Side-chain edits in a helical minibinder designed against a CopC family protein

The target was a copper resistance CopC family protein from Alphaproteobacteria, or possibly one domain of it, with the sequence: MFNRLVPIAAIVTLATVSAAQAHTQLVSANPAPNSTVATAPGVYVLTFNERVLPRFVTLEVTGPGGAALHVADITVDPQNPARISAPVHGGGQPGVYRVAWTAAGSDMHRMSGSYTFTVRP

The starting design was a 63-residue minibinder with the sequence: QQRELQEYYREQMRAMRRQQRYLRRYPGDPGERRALLRIARRWYRALLRQYRRQQREFRRQQQ

Predicted structure:
Amino acid sequence: MFNRLVPIAAIVTLATVSAAQAHTQLVSANPAPNSTVATAPGVYVLTFNERVLPRFVTLEVTGPGGAALHVADITVDPQNPARISAPVHGGGQPGVYRVAWTAAGSDMHRMSGSYTFTVRP
Amino acid sequence: QQRELQEYYREQMRAMRRQQRYLRRYPGDPGERRALLRIARRWYRALLRQYRRQQREFRRQQQ
């Protein structure tokens, strides 16, 4: 007689969901995360997995040596509300740049993240 | 809801106007500045069209 009463507690695996769909995540950017570019553009574009609310979007860019770059007003693409445009001044030096962002979707749950890219002419 | 939506459009239009003002003084290559302004103006026109459409819809619901 086999007492294989392993309760297949199939339960749970699944997350509470919300984890994956309720929270804003960065999908892509220009300059791209972990990329090397010859020059940094005058406007950075970040695309998220969902619509973002402009008043919750922030961006901070730090260049080589820890220099803070100027980030002008950020806007959301009216034809793709998951995409933002951020003018950035001061990206002329070669080296590693760090982009730190915050954003929130319709649930107003603020998320944050960061990535780097490298300027090498 | 309607007030919140109108505030959204107004806030975005203000932000886009400030962004254009910044880009007009962008110290980089003039060709790049012109291209960036063209894109920024395109976004503003798209937002303005959406805002006008929303205003027409609002007036219809008031009738």
């Amino acid at each position: 007689m086999f007492n294989r009463l392993v309760p297949i507690a199939a339960i749970v695996t699944l997350a509470t969901v919300s984890a994956a769909q309720a929270h804003t995540q960065l999908v892509s950017a220009n300059p791209a995360p972990n990329s090397t570019v010859a020059t940094a553009p005058g406007v950075y574009v970040l695309t998220f997995n969902e619509r973002v609310l402009p008043r919750f979007v922030t961006l901070e860019v730090t260049g080589p040596g820890g220099a803070a770059l100027h980030v002008a007003d950020i806007t959301v693409d009216p034809q793709n509300p998951a995409r933002i445009s951020a003018p950035v001044h001061g990206g002329g030096q070669p080296g590693v740049y760090r982009v730190a962002w915050t954003a929130a979707g319709s649930d107003m749950h603020r998320m944050s993240g960061s990535y780097t890219f490298t300027v090498r002419p | 809801q309607q007030r919140e939506l109108q505030e959204y459009y107004r806030e975005q239009m203000r932000a886009m106007r400030r962004q254009q003002r910044y880009l007009r003084r962008y110290p980089g290559d003039p060709g790049e500045r012109r291209a960036l302004l063209r894109i920024a103006r395109r976004w503003y026109r798209a937002l303005l069209r959406q805002y006008r459409r929303q205003q027409r819809e609002f007036r219809r619901q008031q009738q």

The site comprised the target's strand residues Val43, Val45 and Ser85 to Pro87, its helical Pro54, and its loop residues Thr39 to Gly42, His70, Ala72 to Gln79 and His89. The binder met this surface with two helices and the loop between them. All structures and outcomes described here were computed, not measured. Each trial edited the best binder so far, termed the parent, and was compared with it.

The first trial changed Glu32 to Asn and Trp43 to Leu in the second helix. Glu32 had hydrogen-bonded to the backbone of target Gly42, and Trp43 had lain against target Val76, Asp77, Pro78 and Ser85. Introduced into the parent, the pair produced a large loss in predicted binding. The variant could not be placed reliably and was dropped. Both side chains had become smaller, but their effects could not be separated.

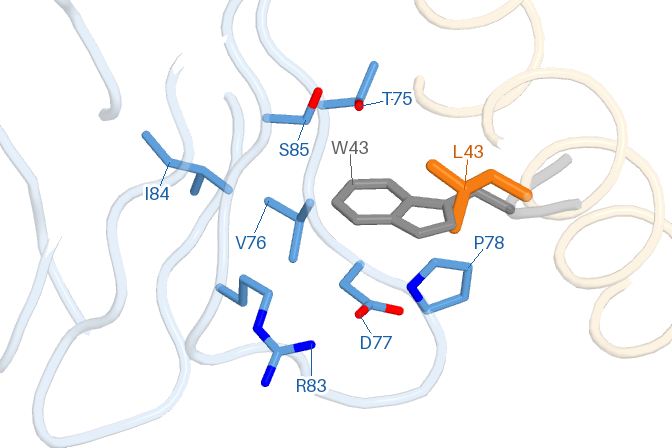
Trp43 to Leu, overlaid on the parent's pose near target Val76 to Pro78 and Ser85, with the old side chain gray, the new one orange and target residues blue. Throughout, dashed lines are the polar contacts of just the one model drawn; a bond that most other predictions lack is treated as absent in the text.

The second trial changed Ala46 to Val, where the second helix touched target Pro78 and Gln79. Following this edit, predicted binding was enhanced, and the variant became the parent. Valine kept the same partners, and its two additional carbons probably fitted more closely against the nonpolar proline ring.

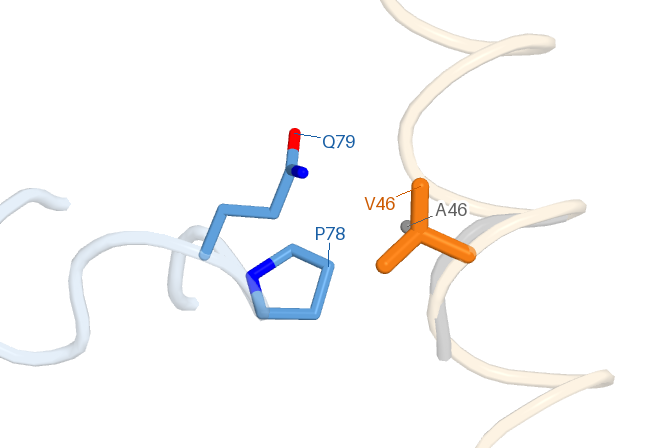
Ala46 to Val beside target Pro78 and Gln79.

The third trial changed Leu23 to Met and Glu32 to Arg. Leu23, in the first helix, had only grazed target Val43, while Glu32 had bonded to the target's Gly42 backbone. The edits probably impaired binding severely, and the parent was kept. No dependable pose emerged. Arginine reverses glutamate's charge and its side chain cannot accept a hydrogen bond, although the more flexible methionine may also have contributed.

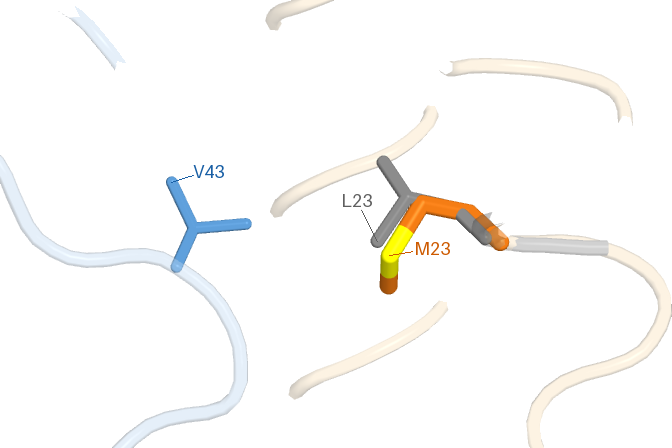
Leu23 to Met, overlaid on the parent's pose near target Val43.

The fourth trial changed Ala15 to Phe, Arg18 to Trp, Gln19 to Glu and Leu23 to Asn, all in the first helix. Ala15 had lightly touched target Asp73 to Thr75, Arg18 had formed a salt bridge with Asp73, and Leu23 had brushed Val43. Gln19 had hydrogen-bonded to target Thr75 and the backbones of Asp73 and Ser85. In the presence of these edits, modelled binding appeared greatly diminished. The variant had no credible pose and was discarded. Removing the positive charge near Asp73, adding a negative one and losing glutamine's donor group plausibly dismantled this polar network.

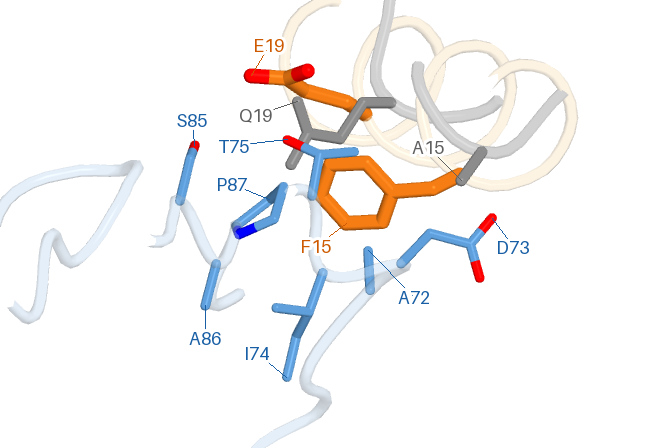
Gln19 to Glu and Ala15 to Phe, overlaid on the parent's pose near target Asp73, Thr75, Ser85 and Pro87.

The fifth trial changed Leu47 to Phe and Gln50 to Ile. In the second helix, Leu47 had rested on target Pro78 and Gln50 had hydrogen-bonded to its backbone. The predicted effect was a marked impairment, and the parent stood. Phe47 reached target Thr75 as well as Pro78, but Ile50 made no lasting contact and the binder shifted. Ala15 settled on target Asp73, while Gln12 left Pro54, Met16 left Pro78, and Gln19 lost its bond to the Asp73 backbone. The bulky ring may have displaced the helices, or the missing amide may have freed them.

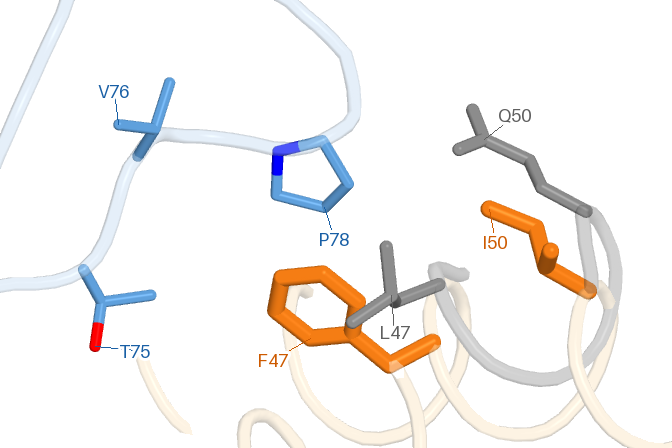
Leu47 to Phe and Gln50 to Ile near target Thr75, Val76 and Pro78.

The sixth trial changed Tyr26 to Thr in the connecting loop, where tyrosine had no consistent target contact in this parent. Upon this edit, the complex was predicted to form far less readily. No convincing pose was found, and the edit was set aside. The contacts did not explain the loss.

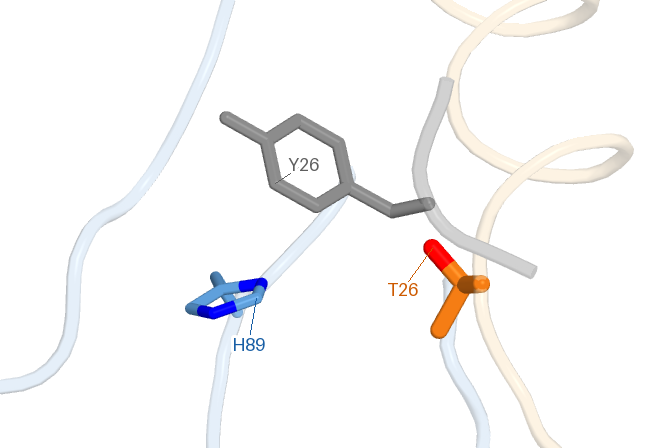
Tyr26 to Thr near target His89.

The seventh trial changed Met16 to Lys, Tyr26 to Ile, Glu32 to Phe and Arg42 to Met. Met16 had covered target Thr75 and Pro78, Glu32 had bonded to the Gly42 backbone, Arg42 had skimmed Gln79, and Tyr26 had lacked a regular partner. Together the edits produced a steep loss in computed binding and were rejected. The variant's position was uncertain. A charge in the packing site of Met16 and a ring unable to replace the hydrogen bond of Glu32 were both possible causes.

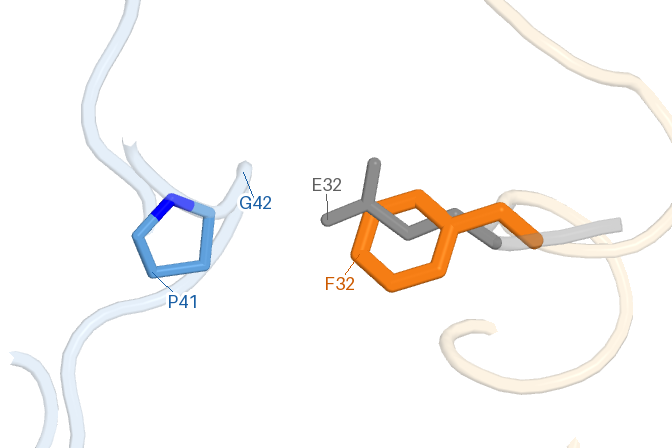
Glu32 to Phe, overlaid on the parent's pose near target Pro41 and Gly42.

The eighth trial changed Ala15 to Val, Met16 to Ala, Leu23 to Asp and Leu36 to Phe. Ala15 and Leu23 had made glancing contacts, Met16 had lain on target Thr75 and Pro78, and Leu36, in the second helix, on target Gly42 and Val43. Following these edits, predicted binding was sharply reduced. The variant found no settled pose and was dropped. A carboxylate and a larger ring may both have been unwelcome beside target Val43, and shortening Met16 removed nonpolar surface.

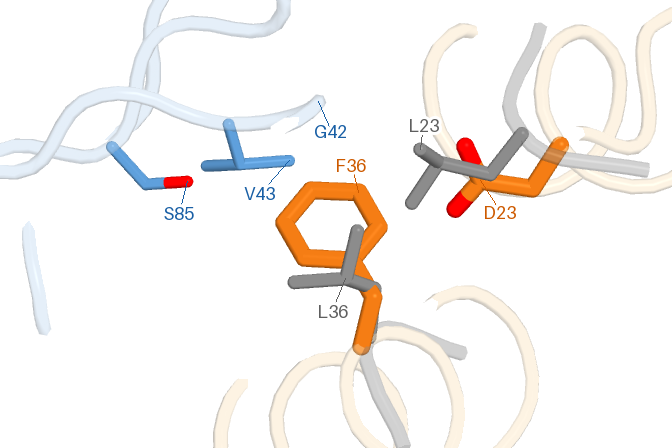
Leu36 to Phe and Leu23 to Asp, overlaid on the parent's pose near target Gly42, Val43 and Ser85.

The ninth trial changed Ala15 to His, Arg18 to Lys, Tyr26 to Met and Gln50 to Thr. Ala15 and Arg18 had faced target Asp73, Gln50 had bonded to the Pro78 backbone, and Tyr26 had held no steady contact. These edits probably weakened binding greatly, and the parent was retained. No trustworthy pose resulted. Lysine preserved the charge needed for a salt bridge, but histidine may have crowded it, and threonine was perhaps too short to reach Pro78.

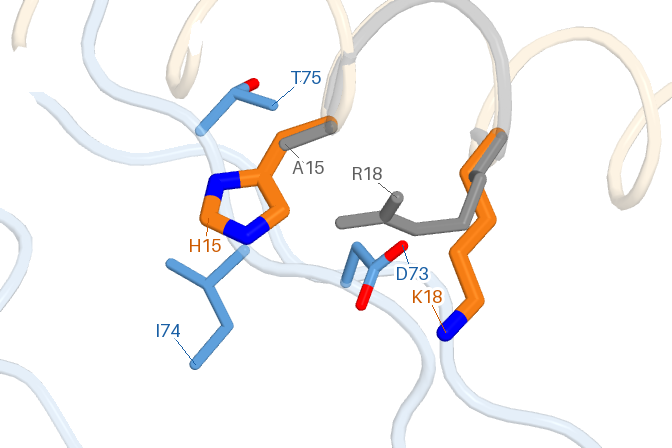
Ala15 to His and Arg18 to Lys, overlaid on the parent's pose near target Asp73 to Thr75.

The tenth trial changed Tyr8 to Phe and Leu36 to Gly. Tyr8, in the first helix, had packed against target Pro54, and Leu36 against Gly42 and Val43. With both edits present, modelled binding appeared enhanced, and the variant became the parent. Phe8 stayed on Pro54, whereas Gly36 scarcely reached Val43. Gln12 gained packing with target Thr75, Gln19 with Asp73, and Tyr22 bonded to the His70 backbone. Gln12 left Pro54, Met16 left Pro78, and Glu32 released Gly42. Removing the leucine may have let the binder reseat, though neither edit was tested alone.

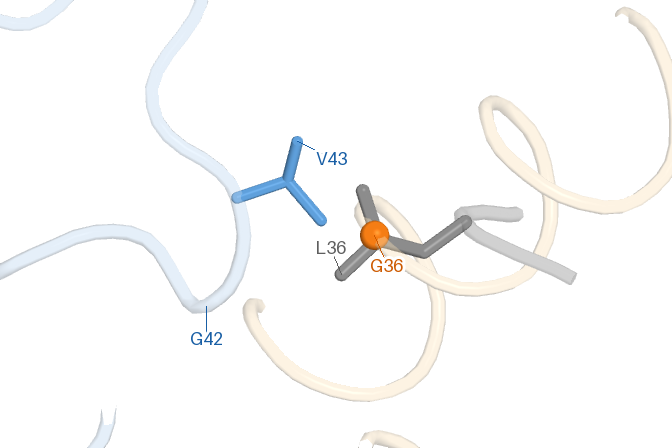
Leu36 to Gly near target Gly42 and Val43.

The eleventh trial changed Glu32 to Ala. By then the glutamate hydrogen-bonded to target Thr39 and lay along Ala40 and Pro41. The predicted result was a substantial impairment, so the edit was not kept. Alanine touched only Pro41. Gln12 also lost target Thr75, and Tyr22 lost its hydrogen bonds with His70 and His89, suggesting that Glu32 had helped to steady this parent's pose.

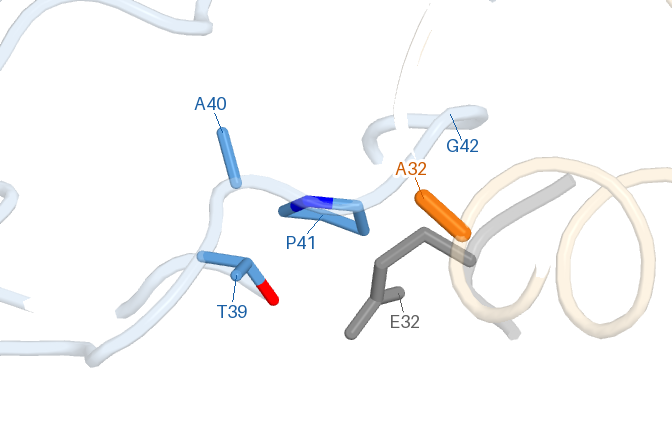
Glu32 to Ala beside target Thr39 to Gly42.

The twelfth trial changed Leu23 to Arg and Glu32 to Asp. Leu23 now nestled against target Gly42, Val43 and Pro87, and Glu32 against Thr39 to Pro41. Upon these edits, the complex was expected to form much less readily. The variant lacked a reliable pose and was discarded. Arginine probably suited the nonpolar patch poorly, and the shorter aspartate may have fallen short of Thr39.

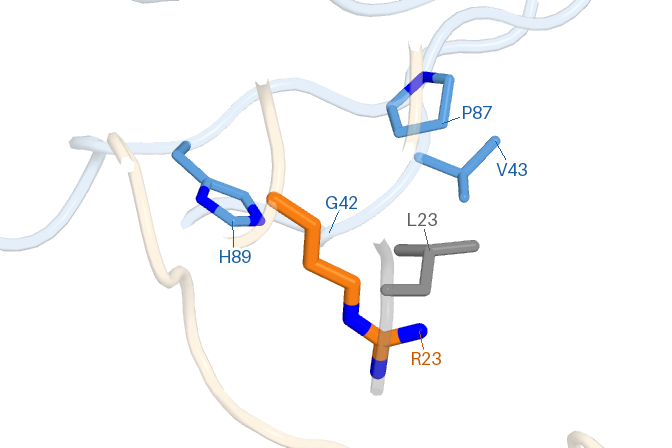
Leu23 to Arg, overlaid on the parent's pose near target Gly42, Val43, Pro87 and His89.

The thirteenth trial changed Phe8 to Tyr, Tyr26 to Thr, Trp43 to Asn and Leu47 to Ala. Phe8 had touched target Pro54, and Leu47 had touched Pro78. Tyr26 had bonded to the target's Ala40 backbone and leaned on Gly42 and His89, while Trp43 had spanned target Val76 to Pro78 and Arg83 to Ser85. Introduced into the parent, the set produced a gain in predicted binding and was carried forward.

Tyr8 remained on target Pro54, Thr26 rested on His89, and Asn43 and Ala47 both touched Pro78. Met16 regained Pro78 and Glu32 packed on Thr39, although Gln19 and Tyr22 gave up some contacts. Smaller side chains may have let the helices close around Pro78, but no single edit could be credited. Thr26, damaging alone in an earlier parent, evidently depended on its context.

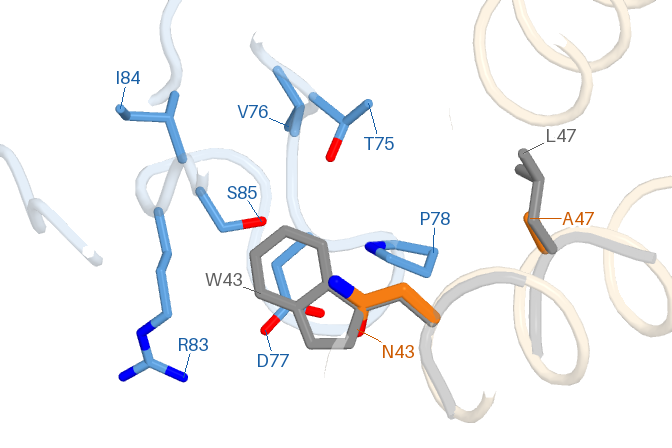
Trp43 to Asn and Leu47 to Ala near target Thr75 to Pro78 and Arg83 to Ser85.

The fourteenth trial changed Asn43 to Asp, where asparagine had touched target Pro78. Following this edit, computed binding was severely reduced. No firm pose remained, and asparagine was retained. As the two side chains are almost the same shape, the likely cause was a negative charge brought close to target Asp77.

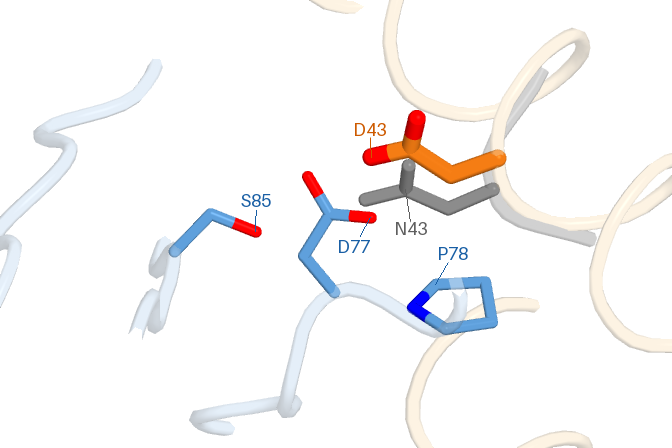
Asn43 to Asp, overlaid on the parent's pose near target Asp77, Pro78 and Ser85.

The fifteenth trial changed Gln50 to Lys. Glutamine had packed against target Pro78 and bonded to its backbone. The edit probably made no difference to binding, and the parent stayed. Lysine reproduced both contacts, presumably because it too carries a hydrogen-bond donor on a long chain.

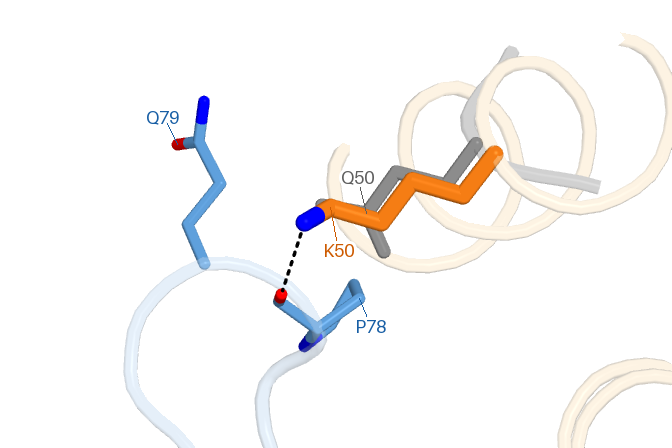
Gln50 to Lys beside target Pro78 and Gln79.

The sixteenth trial changed Ala15 to Lys, Tyr22 to Leu, Glu32 to Ser and Ala47 to Ile. Ala15 had touched target Asp73, Glu32 had lined Thr39 to Pro41, and Ala47 had met Pro78. Tyr22, in the first helix, had bonded to target His70 and packed against it, Ala72, Pro87 and His89. In the presence of these edits, modelled binding appeared much diminished. The variant could not be positioned with confidence and was dropped. Losing the tyrosine's ring and hydroxyl may have mattered, as may enlarging the two alanines.

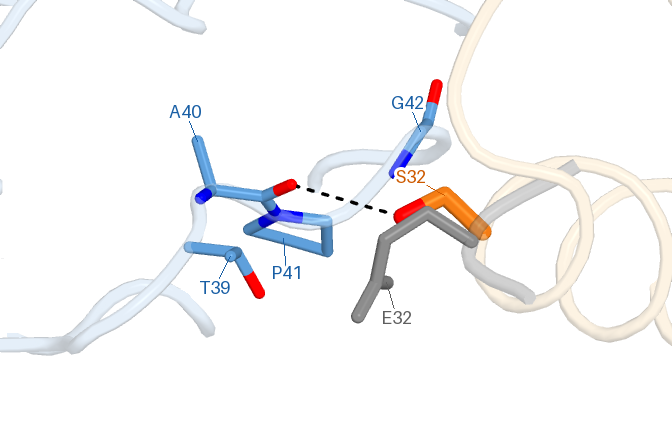
Glu32 to Ser near target Thr39 to Gly42.

The seventeenth trial changed Glu32 to Ala and Gln50 to Lys. Glu32 had packed along target Thr39 to Pro41, and Gln50 had packed on and bonded to Pro78. The predicted effect was roughly neutral, leaving the parent in place. Ala32 touched only Pro41, and Lys50 met Pro78 without a hydrogen bond. The contrast with the eleventh trial suggested that Glu32 mattered less once it no longer bonded to Thr39.

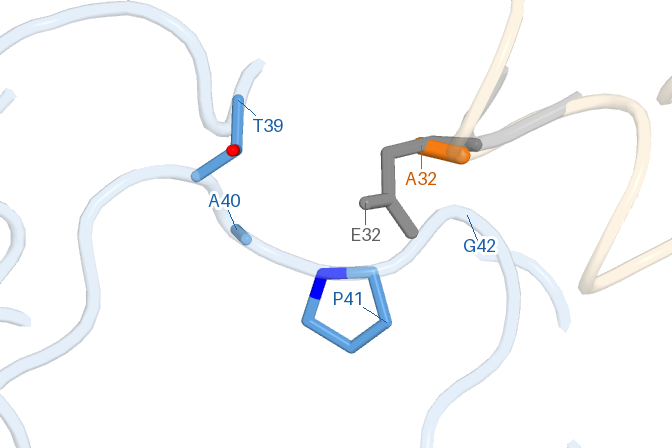
Glu32 to Ala beside target Thr39 to Gly42.

The best design was therefore that of the thirteenth trial, with a confidently modelled interface and far better predicted binding than the start. It carried Tyr26 to Thr, Leu36 to Gly, Trp43 to Asn, Ala46 to Val and Leu47 to Ala, giving the sequence: QQRELQEYYREQMRAMRRQQRYLRRTPGDPGERRAGLRIARRNYRVALRQYRRQQREFRRQQQ

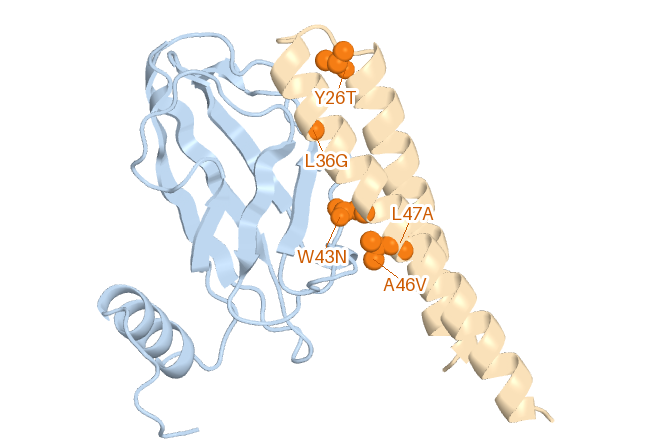
The final complex, with the target pale blue, the binder pale orange and side chains that differ from the start as orange spheres.

The predictions favored a binder that surrounded target Pro78 with Met16, a neutral Asn43, a nonpolar Val46, a small Ala47 and a long donor, glutamine or lysine, at position 50. Valine at position 46 was the only gain traced to a single edit. The best design also kept an aromatic ring at position 8 on target Pro54, Gln12 bonded to the Val76 backbone, and Ala15, Arg18 and Gln19 around Asp73 and Thr75. Its Tyr22 lay by target His70 and His89, and its Leu23 on Val43 and Pro87. Support for these positions was indirect, since none was edited alone.

The predictions argued most clearly against aspartate at position 43. Larger residues at positions 15, 36 and 47, and charged ones at 16 and 23, appeared only in poorly scoring combinations and warranted caution. Glutamate was the safest choice at position 32, but its value, like that of Thr26, depended on the rest of the binder.